# Fitting a nanobody to a methionine-rich surface

The surface our nanobody covers is made mostly of strands and loops, with a patch of methionines and phenylalanines, a histidine, and several lysines and arginines. It belongs to a TfoX N-terminal domain-containing protein from Asticcacaulis.

Here is the target: MAYSDVTAMKVRDALGAVDISEKQMMGGLVFLINGNMTVSIKTLKTGVEQFMFRPGKDREDEALTIPGTRPMIHGGRRMTGFLFIDADDCDDVAFTQLLTMSRGFALLLPPK

And here is the starting nanobody: QVQLVESGGGLVQPGRSLRLSCAASGYISDFFLVAWYRQAPGKQRELVASITDVGDTNYADSVKGRFTISRDNGKNTVYLQMNSLKPEDTAVYYCNVFGSDYWGQGTQVTVSS

Folding the sequences together gives this model.
Amino acid sequence: MAYSDVTAMKVRDALGAVDISEKQMMGGLVFLINGNMTVSIKTLKTGVEQFMFRPGKDREDEALTIPGTRPMIHGGRRMTGFLFIDADDCDDVAFTQLLTMSRGFALLLPPK
Amino acid sequence: QVQLVESGGGLVQPGRSLRLSCAASGYISDFFLVAWYRQAPGKQRELVASITDVGDTNYADSVKGRFTISRDNGKNTVYLQMNSLKPEDTAVYYCNVFGSDYWGQGTQVTVSS
Repeated sequence: MAYSDVTAMKVRDALGAVDISEKQMMGGLVFLINGNMTVSIKTLKTGVEQFMFRPGKDREDEALTIPGTRPMIHGGRRMTGFLFIDADDCDDVAFTQLLTMSRGFALLLPPK
Repeated sequence: QVQLVESGGGLVQPGRSLRLSCAASGYISDFFLVAWYRQAPGKQRELVASITDVGDTNYADSVKGRFTISRDNGKNTVYLQMNSLKPEDTAVYYCNVFGSDYWGQGTQVTVSS
């Protein structure tokens, strides 16, 4: 498991007190709202810290206008609703925008 | 840790059907993306089908219209319904959650006359 405690605290503070849980998965830490994946953090073996955000299909194109974001590609196919950004490319403005979109999406989903 | 176990493979004639099962020891609903992969001898492992926790699916072009991925969170299981099987579908089939380095034993599917 590899993730930054400092970055985890930043995410916790930004998500607030709404029914949030955390799970260590995918080699990092995943944050869930009502059991729905919202954002994850991971430190790659290269030392690069990476966010995965879930703005959802409706806001994905808006989110991808933020410099440094990349669509999630799985098996050669774009998996809509998800994106990656390296922490070094994710300033406080980008972080707030991406997290707000992802939190909003997760809150629209049924609780798990 | 979630453990994933594949089952349902076998030897079948072309044109027949099989249903593969991917059973999880943890809550499969906790994973936002689960997928089936396959690997034929001497080939790279390839994505066959995937399903998100909100039910969005994707399929490889070679199986689209013939295979259907589904999930049953109550049974903690993801399925791959494989219809109209062809010899080209012969492979070991694996299920996995996105981001996991863990791979199970897989289940062998052999399509032969």

Numbering runs sequentially along each chain and follows no antibody scheme. Every structure and outcome comes from comparing computer predictions, and nothing is measured. We judge each candidate against the working design, the best one so far.

## 1. D30Q

So, the D30Q variant versus the working design: they are predicted to bind about the same. In the binder's CDR1, Asp30 forms a salt bridge with target Lys23, and glutamine replaces that with a hydrogen bond. A neutral polar partner seems to be enough here. We keep the aspartate.

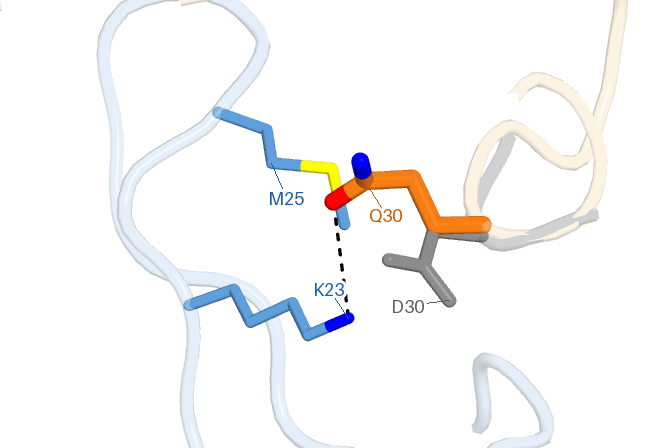
D30Q beside target Lys23 and Met25, with the old side chain gray, the new one orange and target residues blue. Only one of the repeated predictions is pictured each time, with dashes for its possible hydrogen bonds; the text counts only contacts that most of the models share.

## 2. D56Y/G99I

D56Y/G99I against the working design: computed to be far worse. Beforehand, binder Asp56 in CDR2 only grazes target Lys57, and binder Gly99 in CDR3 grazes target Met26. Afterward, the nanobody cannot be placed reliably. Both edits add bulk, so crowding is plausible, but we cannot blame either alone. Neither is kept.

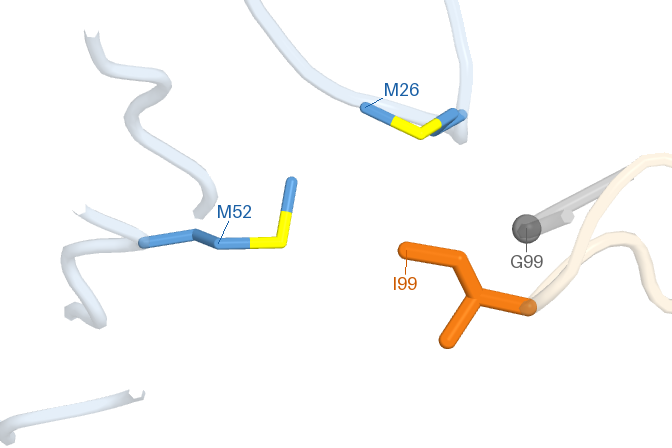
G99I with target Met26 and Met52.

## 3. V54L

The predicted outcome of V54L for engagement of the target is essentially no change. Binder Val54, in CDR2, rests on target Leu109, and the longer leucine also reaches target Arg54 and Phe105. Touching more surface brings no evident benefit, so valine stays.

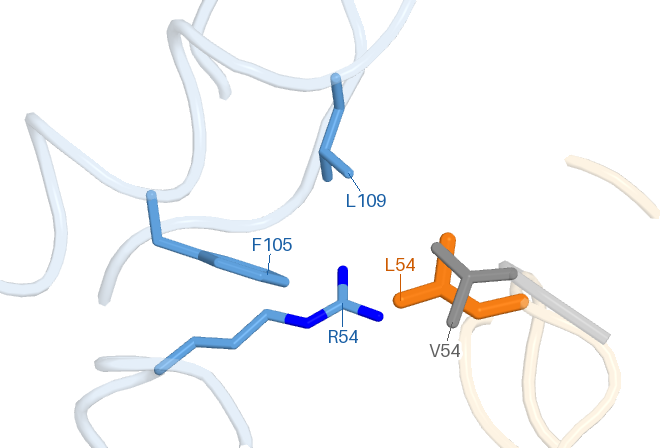
V54L with target Arg54, Phe105 and Leu109.

## 4. V54A

Now the V54A variant versus the working design: expected binding is about equal. Alanine gives up valine's packing and merely brushes target Leu109 and Arg54. That suggests this hydrophobic contact contributes little. The working design is unchanged.

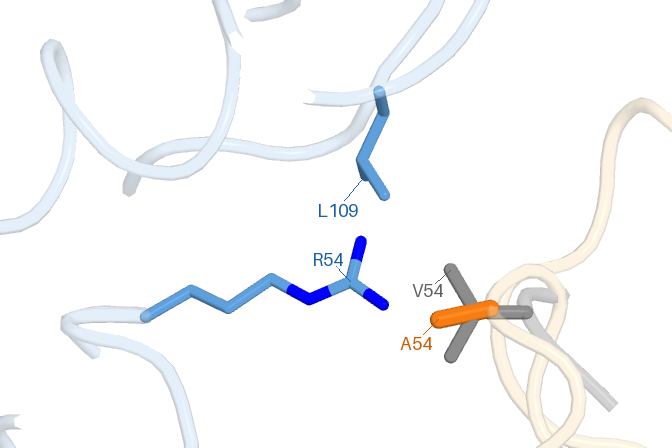
V54A with target Arg54 and Leu109.

## 5. F32V

F32V against the working design: modelled as roughly equivalent. Binder Phe32, in CDR1, sits among target Met26, Met37, Met52 and Phe82. Valine holds all of these but Met52, while neighbouring binder Phe31 comes off target Met25. The patch apparently accepts a hydrophobic side chain without a ring. We continue with phenylalanine.

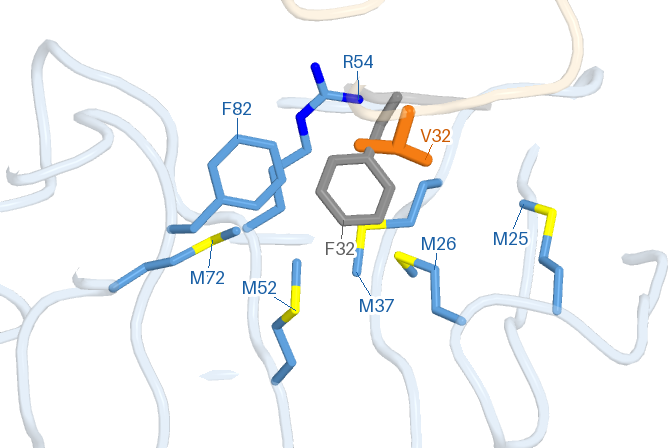
F32V with target Met26, Met37, Met52 and Phe82.

## 6. D30E/F98Y

The predicted outcome of D30E/F98Y is an improvement. Binder Glu30 preserves the salt bridge to target Lys23. In CDR3, binder Tyr98 keeps the old ring's contacts with target Met26, Met72 and His74, and adds target Met52. Either the longer acid or the hydroxyl-bearing ring might fit better, and this candidate cannot separate them. Both edits enter the working design.

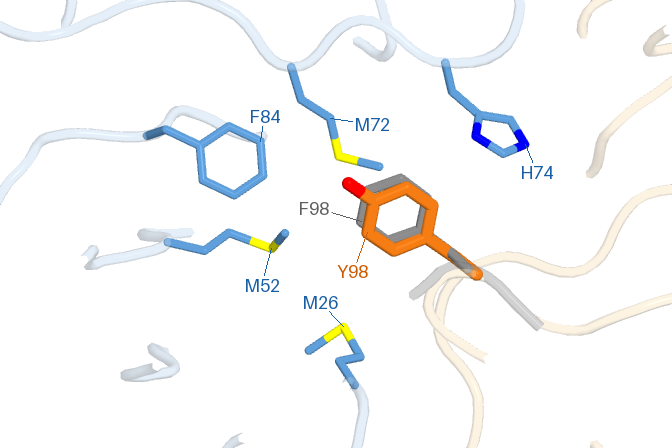
F98Y with target Met26, Met52, Met72, His74 and Phe84.

## 7. S50T

So, the S50T variant versus the working design: the variant is predicted to bind tighter. Binder Ser50, in CDR2, hardly reaches target Met79, whereas threonine packs against it. The added methyl group probably gives this flexible loop methionine a nonpolar surface to lean on. Binder Leu33 loses contact with target His74, but the balance is favorable and we carry the edit forward.

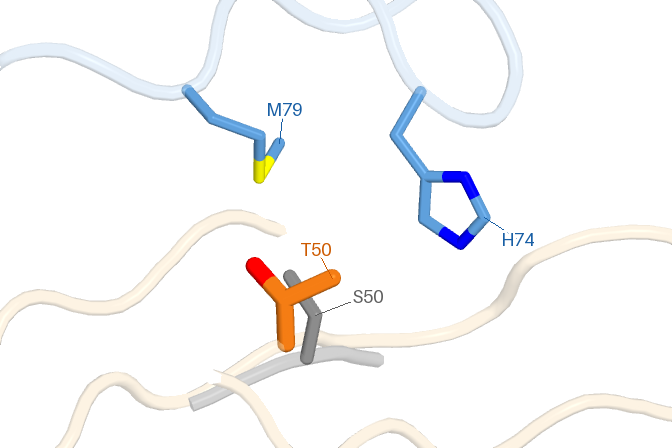
S50T with target His74 and Met79.

## 8. L33F/Y98F

L33F/Y98F against the working design: far worse in the prediction. In CDR1, binder Leu33 touches target Met79, and phenylalanine adds target His74. Meanwhile, binder position 98 loses target Met52, and binder Asn58 comes away from target Met79. The larger residue at 33 may disturb nearby packing, the missing hydroxyl at 98 may matter, or both. We drop the pair.

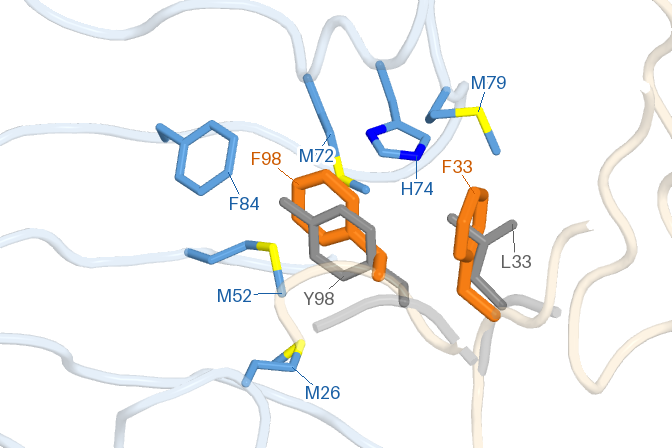
L33F/Y98F with target Met26, Met52, Met72, His74, Met79 and Phe84.

## 9. F32I

For engagement of the target, the computed outcome of F32I is a gain. Isoleucine retains target Met26, Met37 and Phe82, gives up target Met52, and takes over target Met25 from binder Phe31. Recall that valine only matched phenylalanine. Perhaps a branched chain suits these pliable methionines best when it has isoleucine's extra carbon, though valine was tried in an earlier design. Ile32 joins the working design.

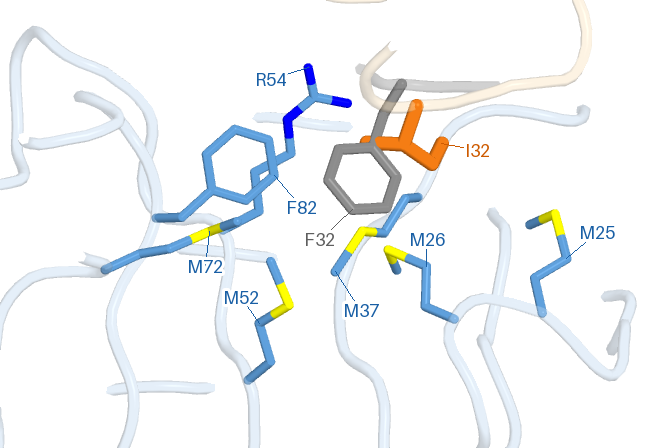
F32I with target Met25, Met26, Met37, Met52 and Phe82.

## 10. G99A

The G99A variant versus the working design: predicted binding is much the same. Binder Gly99 skims target Met26 and Gly27. Alanine settles against that methionine, while binder Ile32 loses target Met25. There seems to be room for a methyl group but no net reward, so glycine stays.

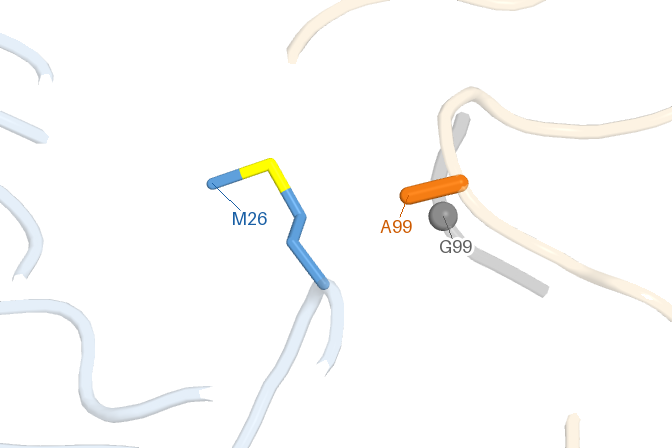
G99A with target Met26.

## 11. D53S/N58D

D53S/N58D against the working design: modelled as far worse. Both positions lie in CDR2. Binder Asp53 forms salt bridges with target Arg54 and Lys112. Binder Asn58 engages a target loop, hydrogen bonding to Arg77 and the Arg78 backbone and lying against Met79.

With both replaced, no dependable binding arrangement emerges. Serine removes a charge and aspartate removes a hydrogen bond donor, so either could be responsible. We discard the candidate.

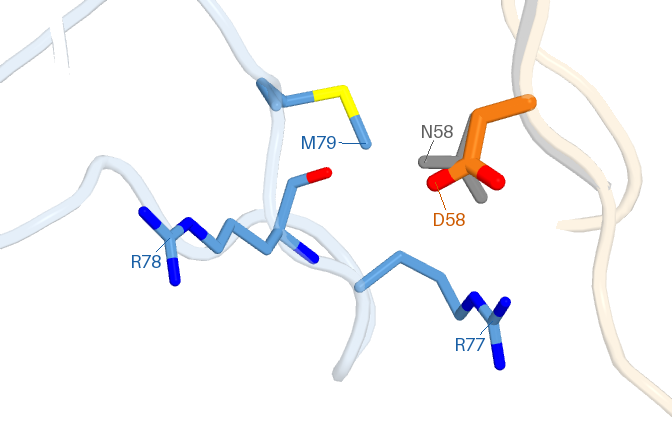
N58D, laid onto the earlier design's pose, with target Arg77, Arg78 and Met79.

## 12. V54A

The expected outcome of V54A, now in the updated working design, is again no real change. This time alanine keeps valine's contact with target Leu109, and binder Ile32 slips off target Met25. Size appears to matter little at binder position 54, and we keep valine.

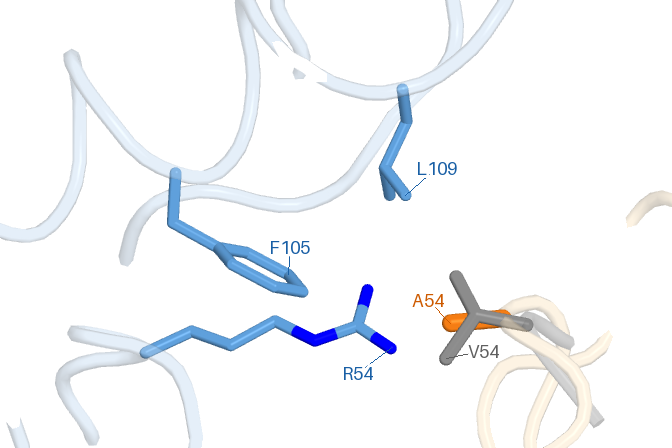
V54A with target Arg54, Phe105 and Leu109.

## 13. Y98N

So, the Y98N variant versus the working design: the variant is predicted to bind far more weakly. Binder Tyr98 spans target Met26, Met72 and His74, but asparagine reaches only Met26, and the nanobody shifts. Binder Leu33 picks up target Met72, yet binder Tyr37 stops packing against target His74. Binder Asp56 also loses a salt bridge to target Lys57, and binder Asn58 its hydrogen bond to target Arg77.

The ring probably seats the whole interface in a way a small polar amide cannot. Tyrosine stays.

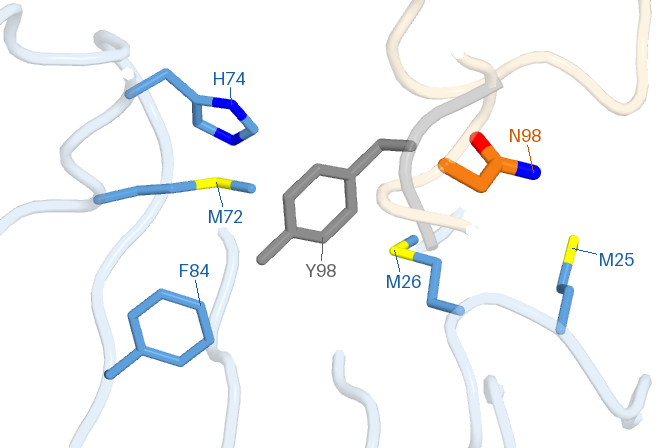
Y98N with target Met25, Met26, Met72, His74 and Phe84.

## 14. D53N

D53N against the working design: computed to be far worse. Asparagine is nearly the shape of aspartate, but lacks the charge that pairs with target Arg54 and Lys112, and the complex can no longer be modelled with confidence. Because this edit comes alone, it points to the negative charge as the important feature. We retain binder Asp53.

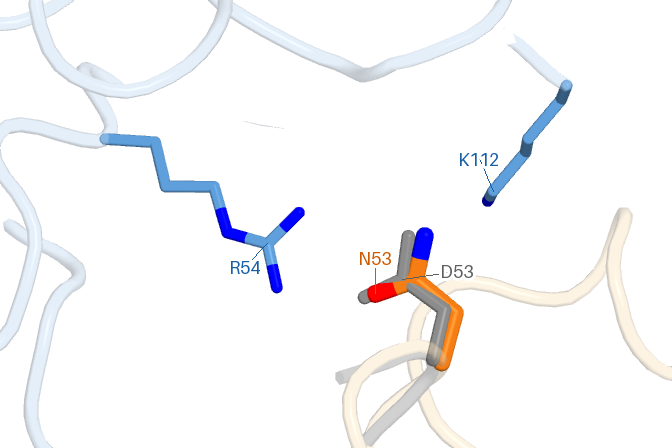
D53N, laid onto the earlier design's pose, with target Arg54 and Lys112.

## 15. T52Q

The predicted outcome of T52Q for engagement of the target is an improvement. Binder Thr52, in CDR2, makes only glancing contact with target Arg54 and Phe82. The longer glutamine hydrogen bonds to the backbone of target Thr80.

The neighbours adjust too. Binder Asp56 trades packing against target Lys57 for a hydrogen bond to target Thr80, binder Asn58 leans on target Arg77, and target Met25 passes from binder Ile32 back to Phe31. A closer polar fit along this target loop is the likely explanation. We adopt the edit.

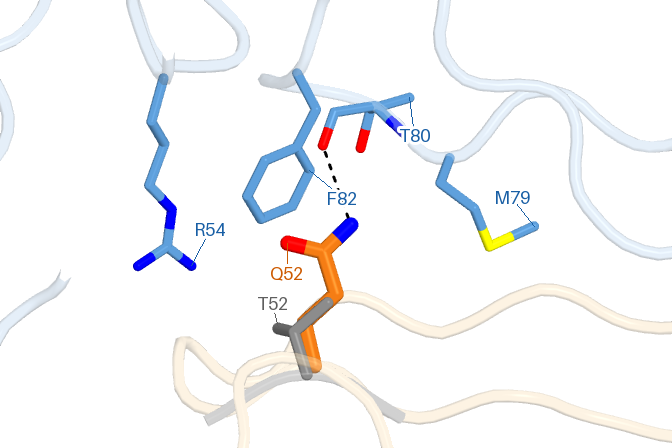
T52Q with target Arg54, Met79, Thr80 and Phe82.

## 16. D53L

The D53L variant versus the working design: expected binding is far weaker. Leucine cannot replace the salt bridges to target Arg54 and Lys112, and the nanobody finds no trustworthy placement. As with asparagine, the lost charge is the probable cause. Aspartate stays.

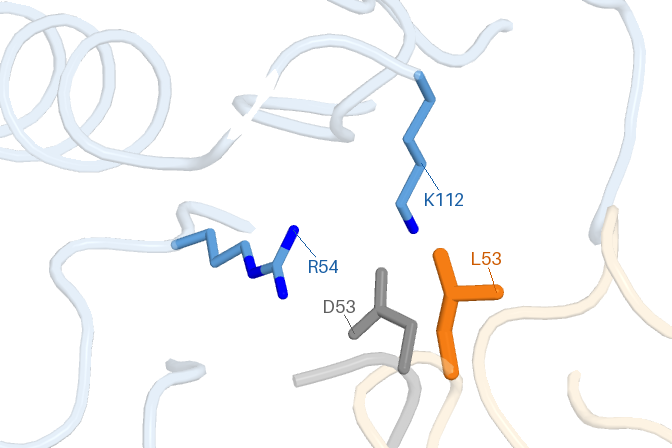
D53L with target Arg54 and Lys112.

## What this target wants

The best design overall is candidate 15, carrying D30E/F32I/S50T/T52Q/F98Y. It is predicted to be far better than the start, with a confidently modelled interface.

Here is its sequence: QVQLVESGGGLVQPGRSLRLSCAASGYISEFILVAWYRQAPGKQRELVATIQDVGDTNYADSVKGRFTISRDNGKNTVYLQMNSLKPEDTAVYYCNVYGSDYWGQGTQVTVSS

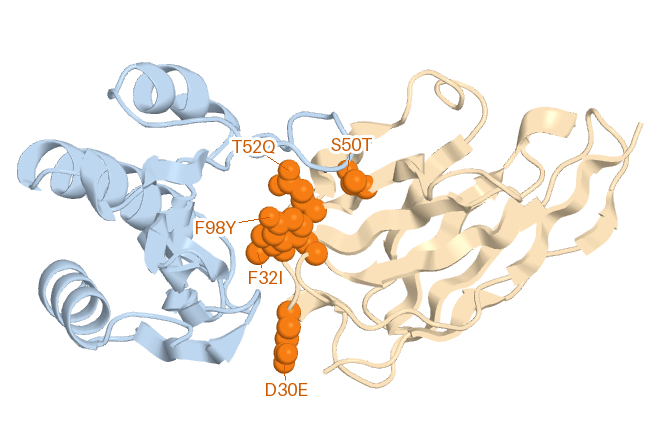
The whole final complex, with the target pale blue, the binder pale orange and side chains that differ from the start as orange spheres.

The predictions favor two anchors on the binder: a negative charge at position 53, facing target Arg54 and Lys112, and an aromatic ring at 98, across target Met26, Met72 and His74. Around these, they favor binder Ile32 in the methionine patch, binder Thr50 against target Met79, and binder Gln52 reaching the backbone of target Thr80.

They are more permissive elsewhere on the binder. Position 30 accepts an acid or glutamine, 54 accepts alanine, valine or leucine, and 99 accepts glycine or alanine.

They argue against neutralizing binder position 53 or replacing the ring at 98 with a small polar group. They also suggest caution over bulky residues at binder positions 33, 56 and 99, and an acid at 58, although each of those was tried only alongside another edit.